# A nanobody against a YchJ-like NTF2-like domain

An arginine on one of the target's strands met two binder loops at once, CDR1 and CDR3. The target was a YchJ-like middle NTF2-like domain-containing protein from Symbiodinium, and the binder was a nanobody. All structures and outcomes here were computed, not measured.

Target sequence: MRSPQSTRCPCLSGKHYKVCCRQVHKDLTAADTPEKMARARFSALAMKKYDFLIDTTHSTHVDFQEDRQAWKKQIVRNNRGFRYIGLNVTASEQREEDLYAVTIEAAAEPEKVSDVPKVLLLQECSLYRREGETWKYVAAEGLKREVVEGAGSAQQLAGLPGG

Starting nanobody: QVQLQESGGGLVQAGGSLRLSCAASGISIEFSILAWYRQTPGKQRERIAIITHDGSTDYVDSVKGRFTISRDDAKNTMYLQMNSLIPEDTAVYYCNLQVPDPNGGAQFWGRGTQVTVSS

Backbone model:
């Protein structure tokens, strides 16, 4: 069976996981831009590597929790029943000396098959700030959500690569 | 801009009933987890009821059998039916919305509504 490292990266950069987000998953400093960290966090989310999300959340995030087990359980609950199937990074811009905004479009679908397929389209501006040598997620702005019916329509509307 | 607006709070005699509503704007509650929390002065905010996107519910023991959480995704609103109220139910009640997002989940809070149960 093929290992996850030899498959296409979930962040949809067009690269294989091994030479893309795996490098950041192994060494946080390999994300030398906020965009690379955003891609690595999305890949971790899609791969259910929730400890990576905790490790890369800035200590000033409003939901930062010292109890890692409780925090991980919350992430599991928030994402139960969904599969992340697409990502498009549309912008990365500096807001302040050490604060960047990475604008993303993502797609998720319910794991359970239904008569009418639905896709959840997500858009947000993810803010990043350094903590030590590592870009860390600080907050999201402008979260928008849309539920789209019909698999073909979702791909057309979002412009996101299929899963 | 996401906003959650609670309504239906107020003063009620013990044994009475209230129905709280939480209307969401700027975001769809479809495919979300919704919860009610309450807080009394000097205590931590307590989650008392939760409803998932598939309609599954759970309650803390102190309200089980008396309170019912529900959702109406078409109206973008959730509810808390509170029956057989007792003075210990006096608190500020908050609605909470949790949604999938590309960063592991996003969470939103209402401003709260006061419920006061007199003896």
């Amino acid at each position: 069976m093929r290992s996850p490292q030899s498959t296409r990266c979930p962040c949809l950069s067009g690269k294989h996981y091994k030479v893309c987000c795996r490098q950041v998953h192994k060494d946080l400093t390999a994300a030398d831009t906020p965009e690379k960290m955003a891609r690595a966090r999305f890949s971790a989310l899609a791969m259910k590597k929730y400890d990576f999300l905790i490790d890369t959340t800035h200590s000033t995030h409003v939901d930062f929790q010292e109890d890692r087990q409780a925090w991980k359980k919350q992430i599991v609950r928030n994402n139960r029943g969904f599969r992340y199937i697409g990502l498009n990074v549309t912008a990365s811009e500096q807001r302040e000396e050490d604060l960047y905004a990475v604008t993303i479009e993502a797609a998720a679908e319910p794991e359970k098959v239904s008569d009418v397929p639905k896709v959840l389209l997500l858009q947000e501006c993810s803010l990043y700030r350094r903590e030590g040598e590592t870009w860390k997620y600080v907050a999201a702005e402008g979260l928008k959500r849309e539920v789209v019916e019909g698999a073909g329509s979702a791909q057309q509307l979002a412009g996101l690569p299929g899963g | 801009q996401v906003q959650l607006q609670e309504s239906g709070g107020g003063l009620v005699q013990a044994g009475g009933s209230l129905r709280l509503s939480c209307a969401a704007s700027g975001i769809s509650i479809e495919f979300s987890i919704l919860a009610w929390y309450r807080q009394t002065p000097g205590k931590q905010r307590e989650r008392i009821a939760i409803i998932t996107h598939d309609g599954s519910t759970d309650y803390v023991d102190s309200v089980k059998g008396r309170f019912t959480i529900s959702r109406d995704d078409a109206k973008n609103t959730m509810y808390l039916q509170m029956n057989s109220l007792i003075p210990e139910d006096t608190a500020v009640y908050y609605c909470n919305l949790q949604v999938p997002d590309p960063n592991g989940g996003a969470q939103f809070w209402g401003r709260g509504t006061q419920v006061t149960v007199s003896s």

Numbering runs sequentially along each chain and follows no antibody scheme. Each variant changed binder residues in the template, the best design up to that point.

## The loops around target Arg145 and Glu124

Ser28 to Thr and Phe31 to Tyr in CDR1, with Pro100 to Ala in CDR3, were predicted to stabilize the complex. Thr28 kept a backbone hydrogen bond to target Arg145 and also leaned against it. Tyr31 retained the ring's contacts with target Phe82, Pro110, Lys118 and Val147, while Ala100 gave up target Phe82 and Leu120. Both gained backbone bonds to Arg145, which may explain the improvement, though no change was tested alone. This variant became the template.

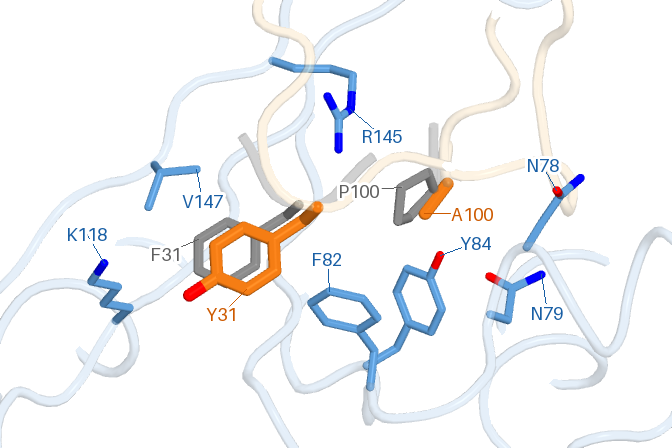
Phe31 to Tyr and Pro100 to Ala near target Phe82 and Arg145, with old side chains gray, new ones orange and target residues blue. Throughout, dashed lines are the polar contacts of just the one model drawn; some don't hold up in repeat predictions, and the text doesn't count them.

Given Ile33 to Arg in CDR1, with Pro102 to Tyr and Asn103 to Ser in CDR3, expected binding was greatly diminished. Arg33 put a positive charge beside target Arg77. Pro102 had nestled among target Ile104, Ala106, Leu122 and Glu124; tyrosine reached target Ala38 and Phe42 but left Ala106 and Leu122. The shorter Ser103 lost asparagine's hydrogen bonds to target Arg41, Glu124 and Ser126.

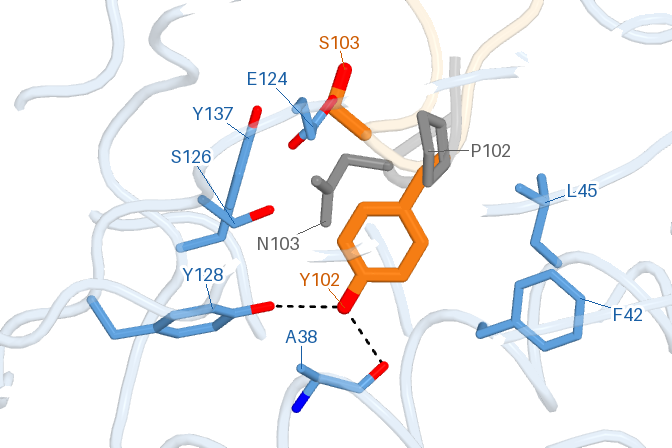
Pro102 to Tyr and Asn103 to Ser near target Phe42, Glu124 and Ser126.

Tyr31 to Trp, Ile50 to Leu in CDR2 and Gly104 to Asn in CDR3 were evaluated together, and the prediction was strongly unfavorable. Trp31 spread onto target Glu109, Val119 and Leu120 but left Val147, and Leu50 leaned more fully on target Arg77. Asn104 traded glycine's backbone bond with target Asn79 for bonds to Arg41, Thr57 and Asn78. Binder Ala100 lost its Arg145 bond, suggesting that the added bulk disturbed CDR3.

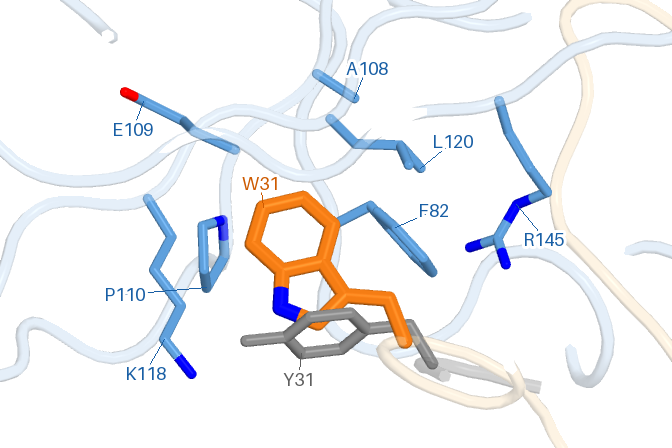
Tyr31 to Trp near target Phe82, Pro110 and Leu120.

When Val99 to Pro and Asp101 to Ala were applied in CDR3, binding was predicted to weaken. Valine had rested against target Arg145, which proline only grazed. Ala101 removed a negative charge near target Glu124 but lost the backbone bond to target Tyr84, and binder Ala100 lost its Arg145 bond. Proline may have constrained this stretch unfavorably.

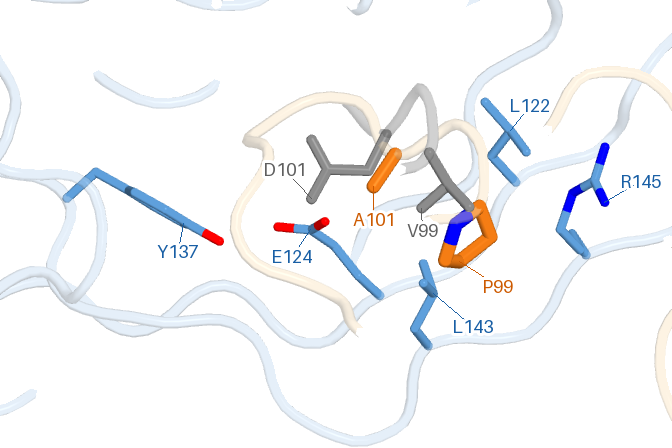
Val99 to Pro and Asp101 to Ala near target Glu124, Leu143 and Arg145.

The computed outcome of Tyr31 to Gln, Val99 to Lys and Asp101 to His was a much less stable complex. Gln31 exchanged the ring's broad contacts for target Leu120 and Arg145, and Lys99 brought a like charge to that arginine. His101 bonded to target Glu124 instead of Tyr84. The nanobody shifted, and its Thr28 and Glu30 lost their backbone bonds to Arg145.

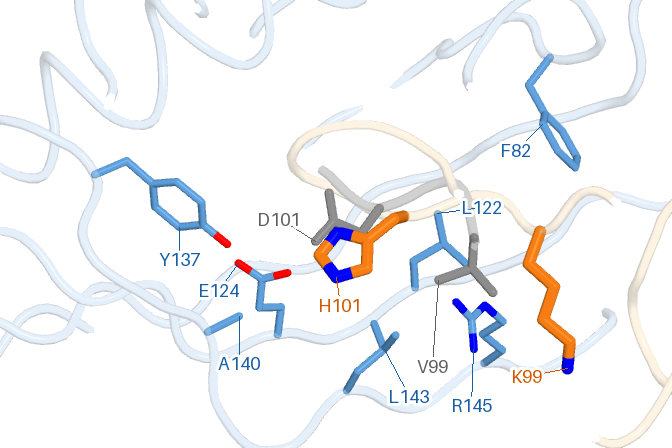
Val99 to Lys and Asp101 to His near target Glu124 and Arg145.

## CDR1 and the tip of CDR3

With Tyr31 to Ile and Gly104 to Tyr, expected binding fell sharply. Ile31 gained target Leu120 but lost Phe82 and the bond to Arg145. Tyr104 kept the backbone bond to target Asn79 and reached His61, Ile75 and Tyr137. The binder settled differently, perhaps to accommodate a ring where there had been no side chain.

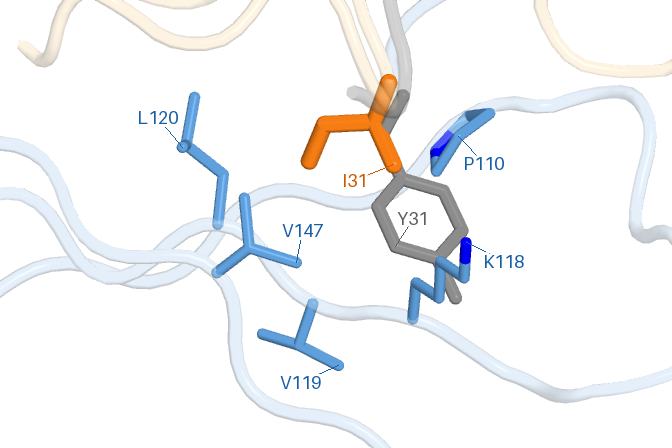
Tyr31 to Ile near target Pro110, Lys118 and Val147, with the old binder laid onto the new pose.

For Thr28 to Asp with Gly104 to Glu, the prediction was strongly unfavorable. Asp28 kept its backbone bond to target Arg145 but no longer lay against it. Glu104 formed a salt bridge with target Arg41 and a hydrogen bond to Thr57, while its backbone bond moved from Asn79 to Asn78. Binder Ala100 and Asp101 let go of target Arg145 and Leu143, respectively, so the new charge pair may have come at the expense of loop fit.

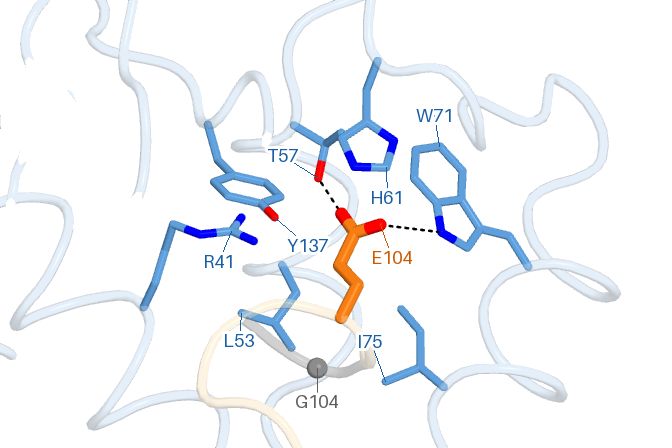
Gly104 to Glu near target Arg41 and Thr57.

When Glu30 to Val, Pro102 to Met and Asn103 to Asp were applied, modelled binding weakened greatly. Val30 kept contact with target Arg145 and Val147, and Met102 added target Phe42 to proline's partners. Asp103 bonded to target His61 in place of Arg41, Glu124 and Ser126. Aspartate lacks the hydrogen-donating amide of asparagine and would plausibly be repelled by Glu124.

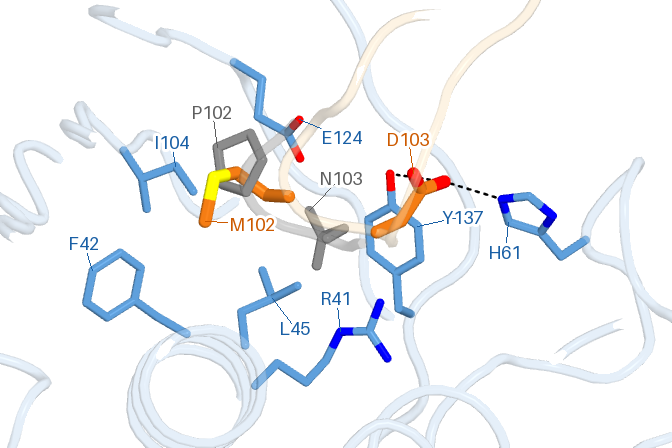
Pro102 to Met and Asn103 to Asp near target Arg41, Phe42 and Glu124.

## Along the target's strands

Asp101 to Thr, alone, was predicted to stabilize the complex. Threonine preserved the backbone bond to target Tyr84 and the contact with Leu143 while removing the negative charge beside Glu124. Relief of repulsion was the likely reason. Alanine and histidine had also removed that charge, but those variants lost the Tyr84 bond and carried other changes. Thr101 joined the template.

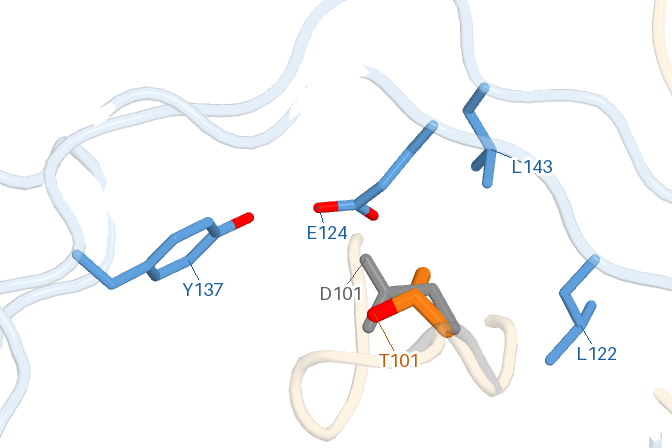
Asp101 to Thr near target Glu124 and Leu143.

Given Glu30 to Phe and Ala100 to Tyr, expected binding was much poorer. Phe30 lay against target Lys118 and Val147 but offered the lysine no opposite charge. Tyr100 bonded to the backbone of target Asn78 and Arg80 and touched Phe82 and Leu120, yet lost alanine's bond to Arg145. That loss or the missing acid may have outweighed the new contacts.

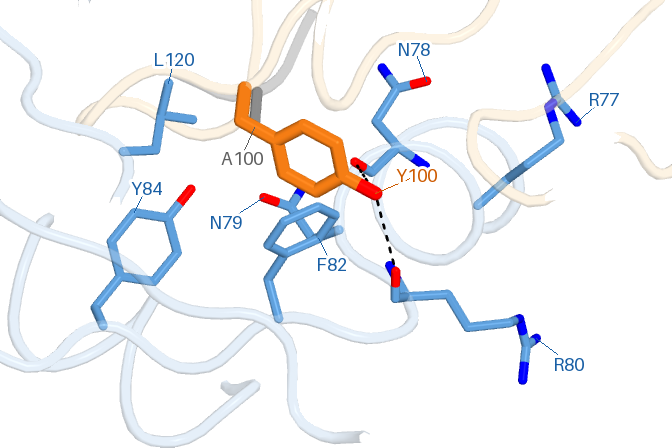
Ala100 to Tyr near target Asn78, Arg80 and Phe82.

Glu30 to Met and Pro102 to Arg drew a strongly unfavorable prediction. The nanobody could not be placed reliably, so no new contacts could explain the result. One possibility was that a long, charged arginine did not suit proline's largely nonpolar pocket.

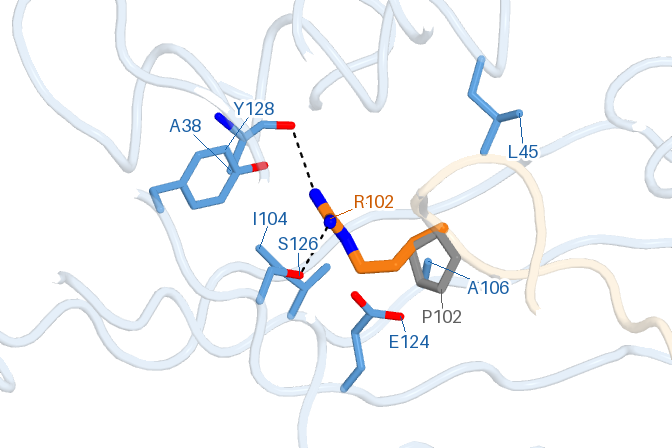
Pro102 to Arg near target Ile104, Ala106 and Glu124.

## The helix bearing target Arg77 and the surrounding site

When Ile33 to Val and Gln98 to Glu were applied, binding was predicted to strengthen. The smaller Val33 still touched target Arg77. In CDR3, Glu98 kept glutamine's hydrogen bond to target Gln74, settled against that residue and added a salt bridge to Arg77. The charge pair was a plausible cause, especially with binder Arg47 also near Arg77, but neither change was isolated. Both entered the template.

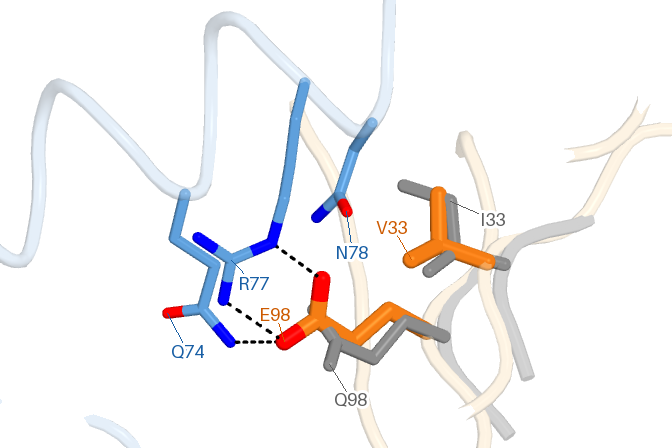
Gln98 to Glu and Ile33 to Val near target Gln74 and Arg77.

The computed effect of Ile27 to Thr, Ile50 to Val and Ala106 to Val, one in each CDR, was to destabilize the complex. Thr27 replaced nonpolar contact with target Arg145 by a hydrogen bond, Val50 fell short of target Arg77, and Val106 remained peripheral. Backbone bonds from binder Thr101 to target Tyr84 and from binder Asn103 to target Arg41 also disappeared, suggesting a looser fit.

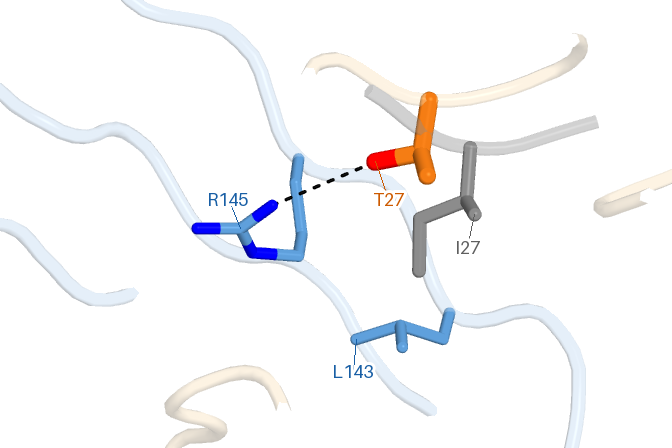
Ile27 to Thr near target Leu143 and Arg145.

Given His53 to Met in CDR2, expected binding was essentially unaltered. Both side chains rested on target Phe82, which apparently accepted either. The template kept histidine.

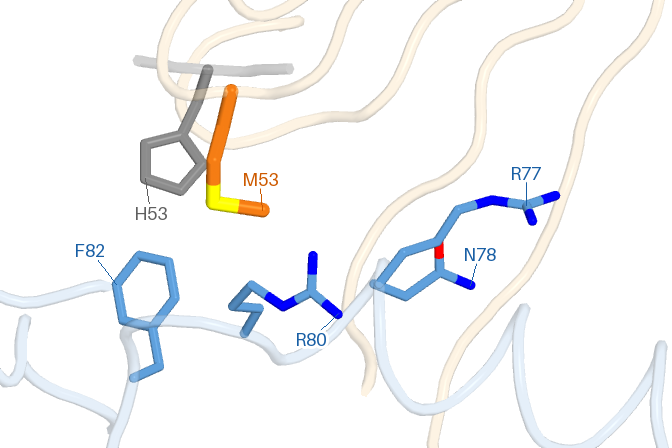
His53 to Met near target Arg80 and Phe82.

Pro102 to Leu was evaluated alone, and the prediction was unfavorable. Leucine kept proline's partners and reached target Phe42, but the neighboring binder residues Thr101 and Asn103 lost their backbone bonds to target Tyr84 and Arg41. Proline's compact ring probably helped shape the loop for those bonds.

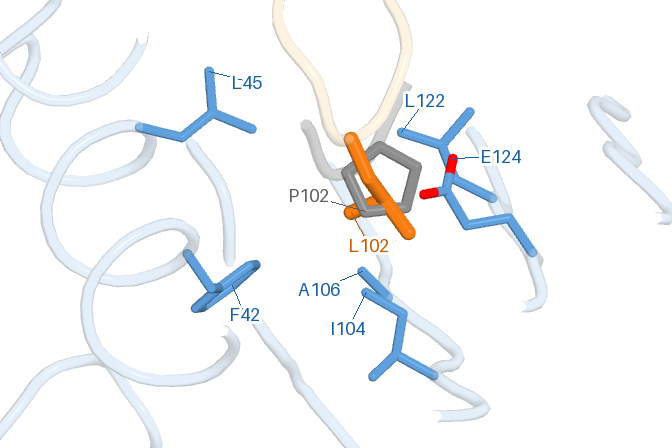
Pro102 to Leu near target Phe42, Ile104 and Leu122.

## The whole interface

The best design carried Ser28 to Thr, Phe31 to Tyr, Ile33 to Val, Gln98 to Glu, Pro100 to Ala and Asp101 to Thr. It was predicted to bind far better than the start, with a confidently modelled interface.

Final nanobody: QVQLQESGGGLVQAGGSLRLSCAASGITIEYSVLAWYRQTPGKQRERIAIITHDGSTDYVDSVKGRFTISRDDAKNTMYLQMNSLIPEDTAVYYCNLEVATPNGGAQFWGRGTQVTVSS

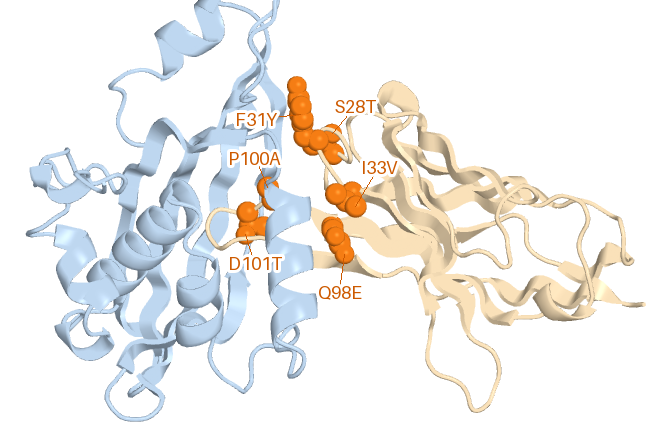
The final complex, with the target pale blue, the binder pale orange and side chains that differ from the start as orange spheres.

The predictions favored a binder that surrounded target Arg145 with backbone bonds from positions 28, 30, 31 and 100 and with nonpolar contact from Ile27 and Val99. The preferred designs had glutamate at 30 facing target Lys118, tyrosine at 31 against target Phe82 and Pro110, and a small residue at 100. Elsewhere in CDR3, they had an acid at 98 for target Arg77, neutral threonine at 101, proline in the pocket at 102, asparagine at 103 for target Arg41, Glu124 and Ser126, and glycine at 104. Binder position 53 tolerated histidine or methionine.

The predictions disfavored like charges beside target Arg77, Glu124 or Arg145, and larger side chains at binder positions 100, 102 and 104, although much of that evidence came from combined changes. Extra side-chain contacts generally fared poorly when the loops' existing backbone bonds were lost.